Editing a minibinder against a Burkholderiaceae WGR domain-containing protein

The target is a WGR domain-containing protein from Burkholderiaceae, possibly a single domain of it.

Target sequence: MIAVPPIDLKQGHVARWESTTRFYELRLFRDFFGSPVALRSWGQKDGTRIRTLQTILEADHECAPLFRLVIKRMRGRPYTLCKIC

Starting binder, 71 residues: MSISEEDRAELLRLARQHAELAGEMNFFAQVKSAEDSEDFLDTAEEFLNNYAGVDEELYRKAMKIIRKYRQ

The two are predicted to dock like this:
């Protein structure tokens, strides 16, 4: 079981998964307007065909559930967790 | 394992219907543009998961296809 770190949007958070050639990454941070943001990115590790999905959350308390949900979903995909902070 | 042409076509059909209901045709364009099998499956899965609540039946049908290629 992978535990979500205590959420601190001043520092931000990243979780990164990798396969041999591809990656998937979730970043949590606070934008310039003070809103919590989740940025999902995936694609080739060499930097080609990278896709992103940005979600502006309504409240800080939504961050940890989203983080846990992404971790759960990534268990079923052919990736290995490389970083979580 | 590479997605078959038949499964790709059906997943695109379901993803389009889902995108129309969600009003998110820009995300469908990303799925359609993905020609590599791994990029396609990853992009389709992210799109469906982000809009999972829009139509449970479409989501379930689309994920059934995706799961054939995930283990």
């Amino acid at each position: 079981m992978i535990a979500v770190p205590p959420i601190d949007l001043k520092q931000g958070h990243v979780a990164r998964w990798e396969s041999t050639t591809r990656f998937y990454e979730l970043r949590l941070f606070r934008d310039f307007f003070g809103s919590p943001v989740a940025l999902r990115s995936w694609g080739q590790k060499d930097g080609t065909r990278i896709r992103t999905l940005q979600t502006i959350l309504e409240a800080d308390h939504e961050c940890a559930p989203l983080f846990r949900l992404v971790i759960k979903r990534m268990r079923g995909r052919p990736y290995t967790l490389c970083k979580i902070c | 394992m590479s997605i078959s042409e038949e499964d790709r076509a059906e997943l695109l059909r379901l993803a389009r219907q889902h995108a129309e209901l969600a009003g998110e045709m820009n995300f469908f364009a990303q799925v359609k543009s993905a020609e590599d099998s791994e990029d396609f499956l990853d992009t389709a899965e992210e799109f469906l998961n982000n809009y999972a609540g829009v139509d449970e039946e479409l989501y379930r049908k689309a994920m059934k296809i995706i799961r054939k290629y995930r283990q």

The target site is rich in arginine. Strands supply Arg22 and Arg51, along with the aromatic Tyr24 and Trp42 and the nonpolar Leu53. A helix supplies Arg73, and a loop adds Arg77, Pro78 and Tyr79. The binder meets this surface mainly with its acidic third helix, helped by helix 2 and its tail.

All structures and binding outcomes here are computed, and none is measured. Each round edits the baseline, meaning the best design so far, and is compared with it.

Round 1. The F27Y mutant is predicted to bind far less avidly than the baseline. Binder Phe27, in helix 2, rests against target Leu53. Tyrosine adds only a hydroxyl, yet the variant has no reliable bound pose. Burying a polar group beside leucine may be costly, though that is an inference. Phe27 stays.

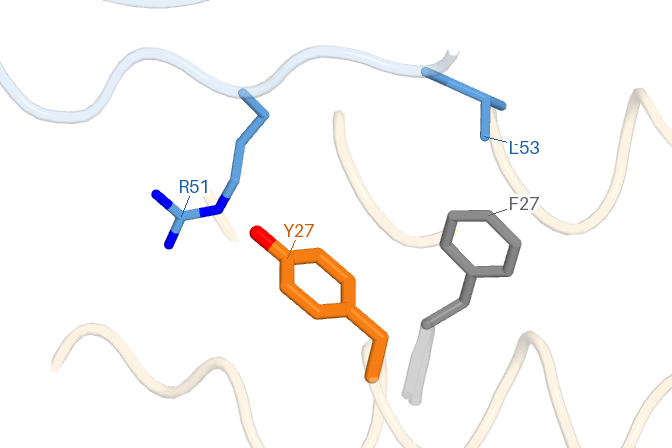
F27Y near target Arg51 and Leu53, with the old side chain gray, the new one orange and target residues blue. Here and below, any dashes link polar atoms that lie close in one sampled model; the text counts only contacts that most of the models share.

Round 2. R70L is expected to render the binder less potent at binding. In the binder's tail, Arg70 touches target Pro78 and lies near the like charge of target Arg77. Leucine would remove that repulsion, but the complex becomes uncertain, and the contacts do not explain why. The edit is dropped.

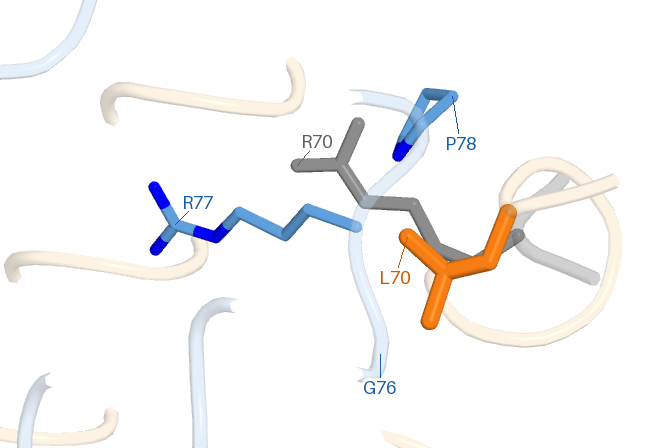
R70L beside target Gly76, Arg77 and Pro78.

Round 3 looks at Q30L, E38T and N49I. Predicted call: binding is greatly reduced. In the baseline, the binder has a backbone hydrogen bond from Gln30 to target Arg51, while its Glu38 and Asn49 lean on target Arg22 and Arg73 respectively. The variant cannot be placed with confidence. Losing polarity and charge opposite arginines is a plausible cause, but no single edit can be blamed, and none is kept.

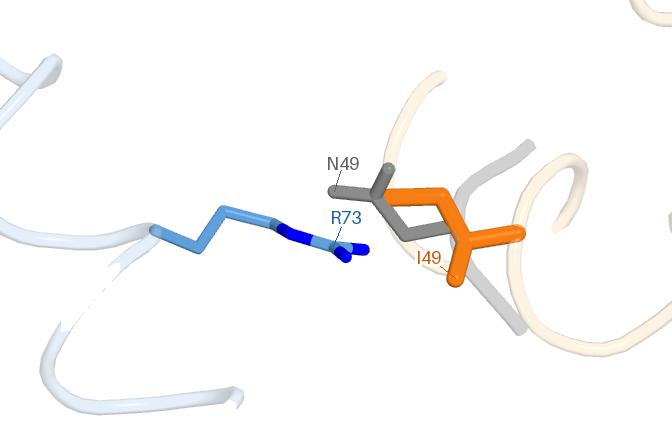
N49I beside target Arg73.

Round 4. The variant with Q30E and N50Q is set against the baseline, and its computed binding is superior. In helix 2, Glu30 keeps the backbone hydrogen bond to target Arg51 and adds a salt bridge with it. In helix 3, Gln50 still lies against target Leu53 and, being a methylene longer than asparagine, also hydrogen-bonds to target Thr55. Binder Arg70 now touches target Arg77. Either edit could be responsible, and both enter the baseline.

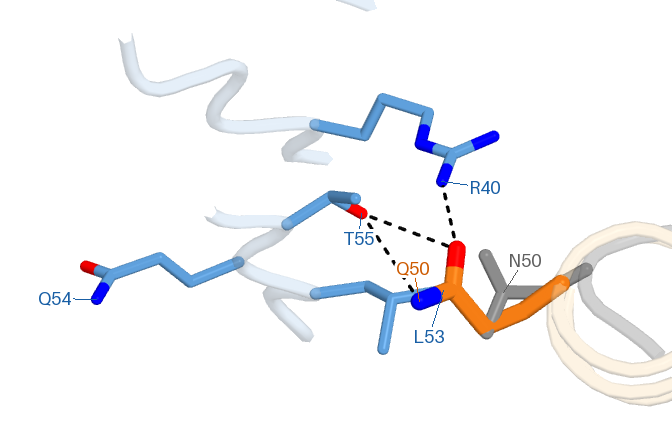
N50Q among target Arg40, Leu53, Gln54 and Thr55.

Round 5. The mutant carrying H18M, E57S and K61E is predicted to bind more avidly than the baseline. Position 18 is in binder helix 1 and the others are in helix 4, and none makes lasting contact with the target before or after. Elsewhere, binder Arg70 settles against target Pro78, while binder Gln50 loses its bond to Thr55. These shifts do not account for the gain, which might come through the binder's fold or its more negative charge. All three edits carry forward.

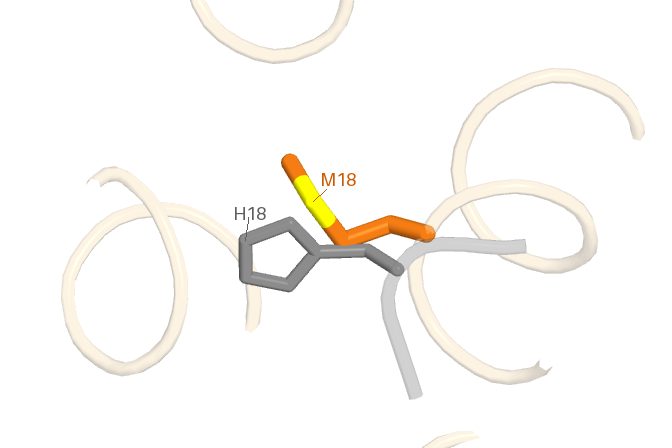
H18M, with no target residue near enough to draw.

Round 6. F47Y, N49D and R70Q together are expected to make the binder less potent at binding. In helix 3, Tyr47 reaches target Trp42 and Leu53, where phenylalanine has no regular contact, and Asp49 adds a salt bridge to target Arg73. Gln70 touches target Gly76 but gives up the packing on Arg77 and Pro78. Binder Gln71 also gains a backbone bond to Gly76, and the Gln50 bond to Thr55 returns. Losing Arg70 may outweigh these gains, which would agree with round 2, but the edits are not separated here. The baseline stands.

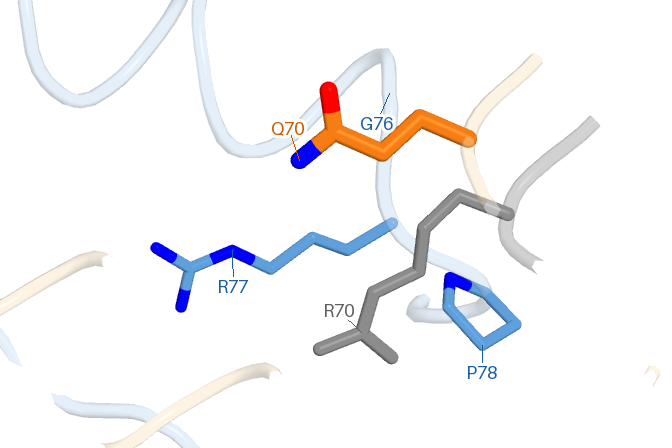
R70Q beside target Gly76, Arg77 and Pro78.

Round 7 looks at D36E, D39S and E45H. Predicted call: binding falls sharply. In the baseline, loop residue Asp36 only grazes target Arg22, but Asp39 forms salt bridges with target Arg22 and Arg51, and Glu45 pairs with target Arg77. Serine and a mostly neutral histidine cannot replace those charges, which may be why no dependable pose emerges. The edits are discarded.

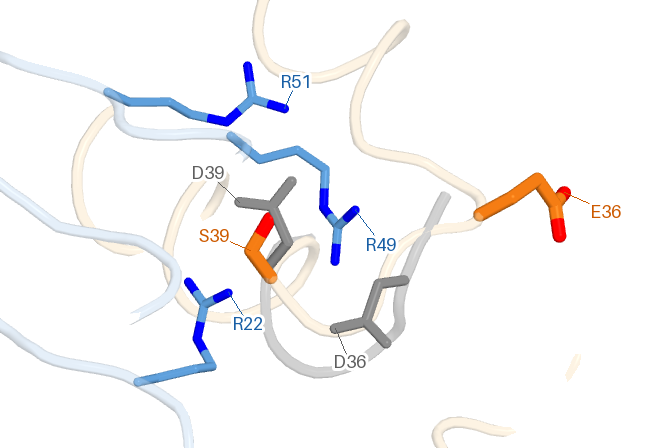
D39S and D36E laid onto the earlier design's pose, near target Arg22, Arg49 and Arg51.

Round 8. Set against the baseline, the variant with F27K and R70Y is far inferior in modelled binding. It puts a positive charge where binder Phe27 meets target Leu53, and removes the arginine lying along target Arg77 and Pro78. Its placement is uncertain. Lysine seems ill suited to a nonpolar spot on a positive surface, but both positions have already proved sensitive alone. Neither edit is kept.

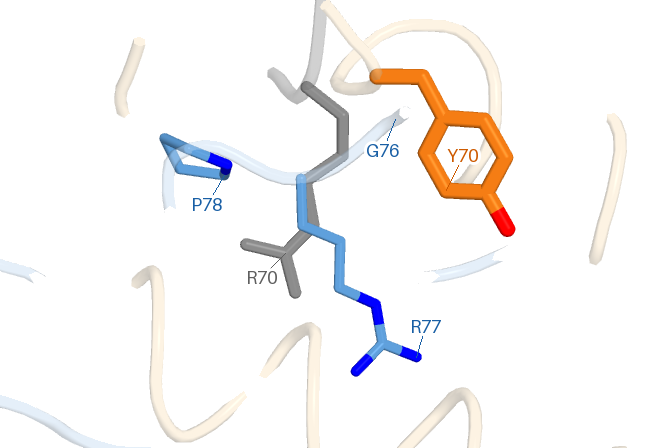
R70Y beside target Gly76, Arg77 and Pro78.

Round 9. The mutant with E38H, D42K and N49M should, by prediction, bind far less avidly than the baseline. Binder Asp42 bridges target Arg22 and Arg77 and hydrogen-bonds to target Tyr79, while the other two positions touch Arg22 and Arg73. The variant finds no convincing pose. Charge reversal between arginines is the likeliest cause, although D42K is not tested alone. The baseline is unchanged.

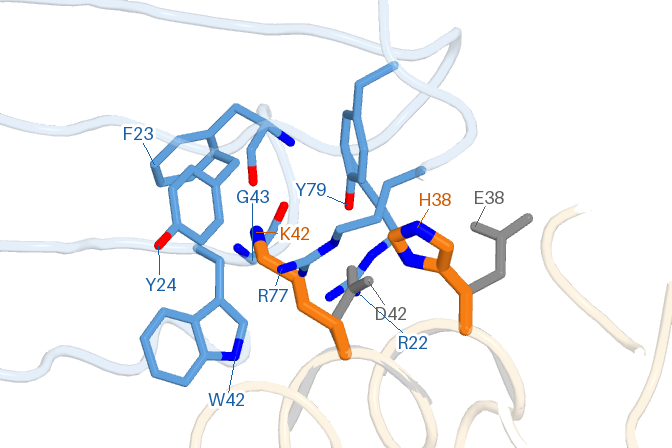
D42K and E38H laid onto the earlier design's pose, near target Arg22, Tyr24, Trp42, Arg77 and Tyr79.

Round 10. E38V is predicted to render the binder more potent at binding. Glu38, early in helix 3, lies against target Arg22 without forming a salt bridge. Valine keeps that contact and adds target Pro78 and Tyr79, so this spot seems to reward compact nonpolar packing over charge. Binder Asp39 now also packs against Arg22, Gln50 regains its bond to Thr55, and Arg70 trades target Pro78 for Gly76. Val38 joins the baseline.

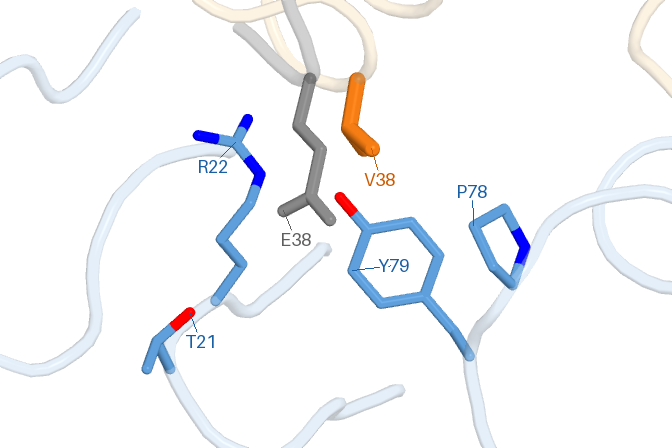
E38V among target Thr21, Arg22, Pro78 and Tyr79.

Round 11 looks at F47Y alone. Predicted call: binding is enhanced. Unlike the phenylalanine it replaces, binder Tyr47 sits steadily against target Leu53, while binder Phe27 loses its contact there. Binder Gln50 gains a hydrogen bond to the backbone of target Gln54. The gain may reflect better seating of helix 3 on the strand, and it suggests that the loss in round 6 comes from N49D, R70Q or both. Tyr47 is carried forward.

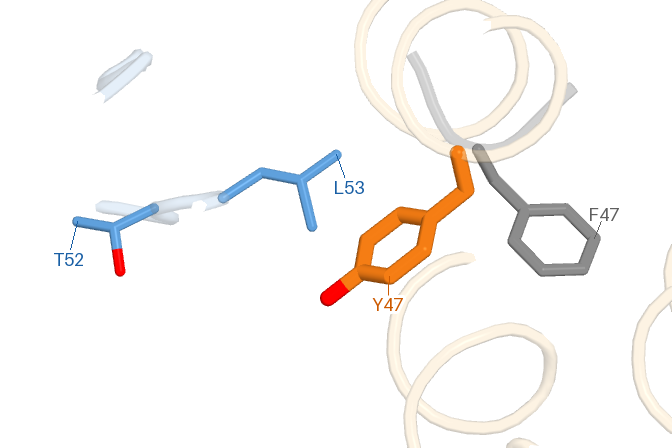
F47Y beside target Thr52 and Leu53.

Round 12. The D36W variant is compared with the baseline, and its computed binding is inferior. Binder Asp36 only brushes target Arg22, and tryptophan finds no stable partner. Binder Val38 gains a backbone bond to Arg22 and Tyr47 reaches target Trp42, but Asp39 loses its packing on Arg22 and its salt bridge to Arg51, and binder Thr43 loses its hydrogen bond to Arg51. The loop edit appears to unsettle its neighbours. Asp36 stays.

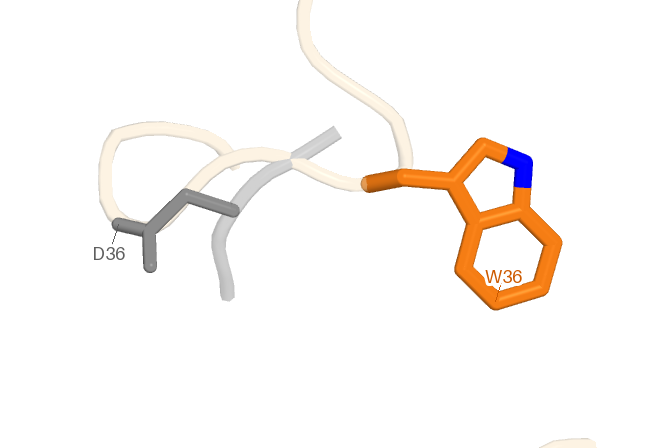
D36W, with the old binder laid onto the new pose and no target residue near enough to draw.

Round 13. The mutant with S33E, E46I and N49Q is expected to bind far less avidly than the baseline. Binder Ser33 and Asn49 hydrogen-bond to target Arg51 and Arg73 respectively. Binder Glu46, in the middle of helix 3, lies against target Tyr24 and Trp42, hydrogen-bonds to Tyr24, and pairs with target Arg40 and Arg77. Isoleucine can make none of those polar bonds, a likely reason the variant lacks a trustworthy pose, though the other edits may contribute. All are dropped.

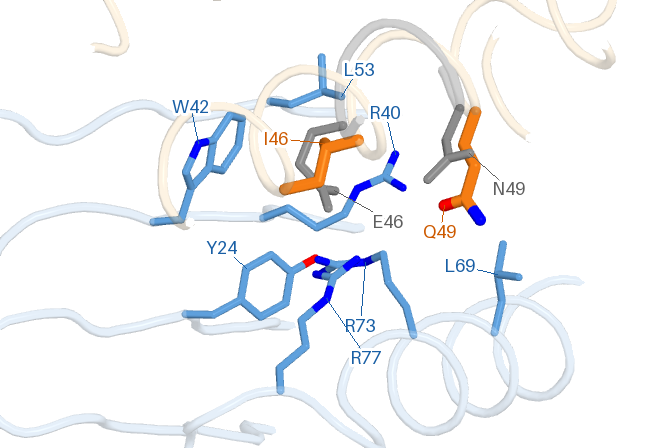
E46I and N49Q near target Tyr24, Arg40, Trp42, Arg73 and Arg77.

Round 14. E30K with E46S is predicted to leave the binder far less potent at binding. Lysine puts a like charge where Glu30 pairs with target Arg51, and serine lacks the reach and charge with which Glu46 holds target Arg40 and Arg77. Either change could explain why no clear complex is modelled. Both glutamates stay.

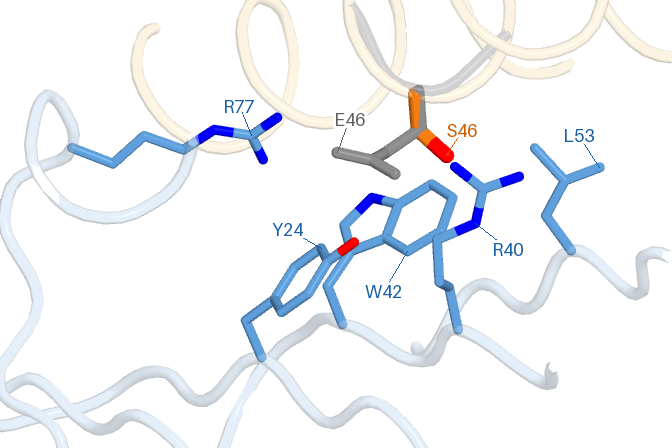
E46S laid onto the earlier design's pose, near target Tyr24, Arg40, Trp42, Leu53 and Arg77.

Round 15 looks at E46Y. Predicted call: binding is greatly reduced. The binder takes a different pose, with Tyr46 against target Trp42 and Arg51 and without the glutamate's bonds to Tyr24, Arg40 and Arg77. This round isolates position 46 and suggests that its carboxylate helps set the binder's orientation, a job that aromatic packing does not take over. The baseline holds.

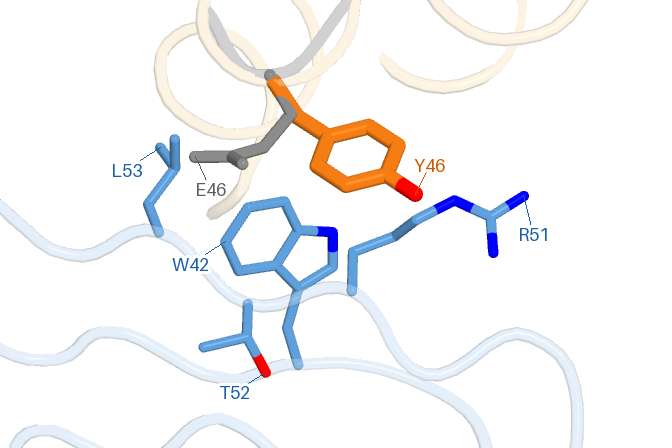
E46Y, with the old binder laid onto the new pose, near target Trp42, Arg51, Thr52 and Leu53.

Round 16. Against the baseline, the variant with E30M and Y47L is far inferior in predicted binding. Met30 touches target Arg51 but has neither the salt bridge nor the backbone bond, and Leu47 fails to hold target Leu53. The hydrogen bonds from binder Ser33 to Arg51 and Asn49 to Arg73 also go, as does the packing of Glu45 on Arg77. The loss cannot be divided between the edits, and neither is kept.

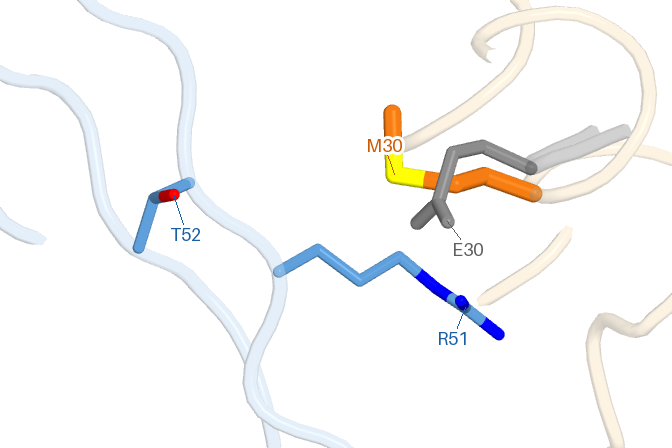
E30M beside target Arg51 and Thr52.

Round 17. The E45Q mutant is expected to bind less avidly than the baseline. Gln45, in helix 3, still lies against target Arg77, but a neutral hydrogen bond replaces the salt bridge. The side chains are nearly the same shape, so the charge itself probably matters. Glu45 stays.

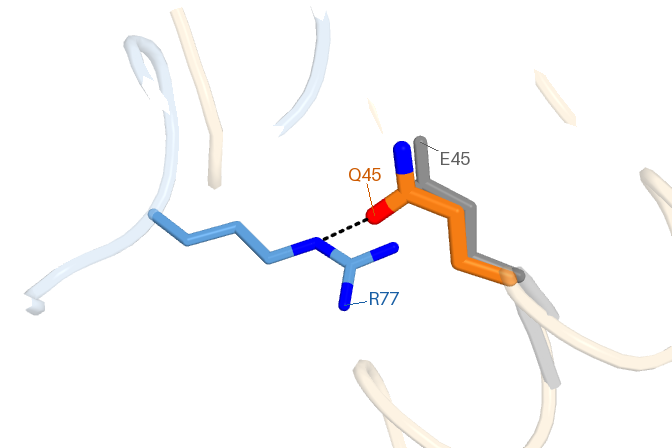
E45Q beside target Arg77.

The best design is the baseline from round 11, carrying H18M, Q30E, E38V, F47Y, N50Q, E57S and K61E. It is predicted to bind far better than the start, and its interface is modelled with confidence.

Final sequence: MSISEEDRAELLRLARQMAELAGEMNFFAEVKSAEDSVDFLDTAEEYLNQYAGVDESLYREAMKIIRKYRQ

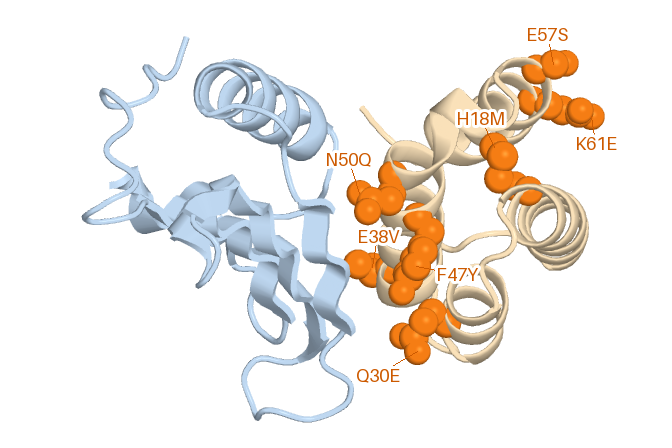
The final complex, with the target pale blue, the binder pale orange and side chains that differ from the start as orange spheres.

For this target, the predictions favor a helix that sets carboxylates against the arginines: binder Asp39 against Arg22 and Arg51, Asp42 against Arg22 and Arg77, Glu45 against Arg77, and Glu46 against Arg40 and Arg77, with Glu30 meeting Arg51 from helix 2. Single edits support Glu45 and Glu46, while the case for the rest comes from contacts and combined edits. Neutral polar side chains fill out the modelled interface, with hydrogen bonds from binder Ser33 to target Arg51, Thr43 to Trp42 and Arg51, Asn49 to Arg73, and Gln50 to Arg40, Gln54 and Thr55.

Where the target offers packing surface, the predictions favor a compact valine at binder position 38, against Arg22 and Tyr79, and tyrosine at 47, against Leu53. They also favor keeping binder Phe27 and Asp36 despite their sparse contacts, and Arg70 despite its nearness to target Arg77. They disfavor neutralizing or reversing the paired acids, and placing a bulky aromatic at position 36 or 46.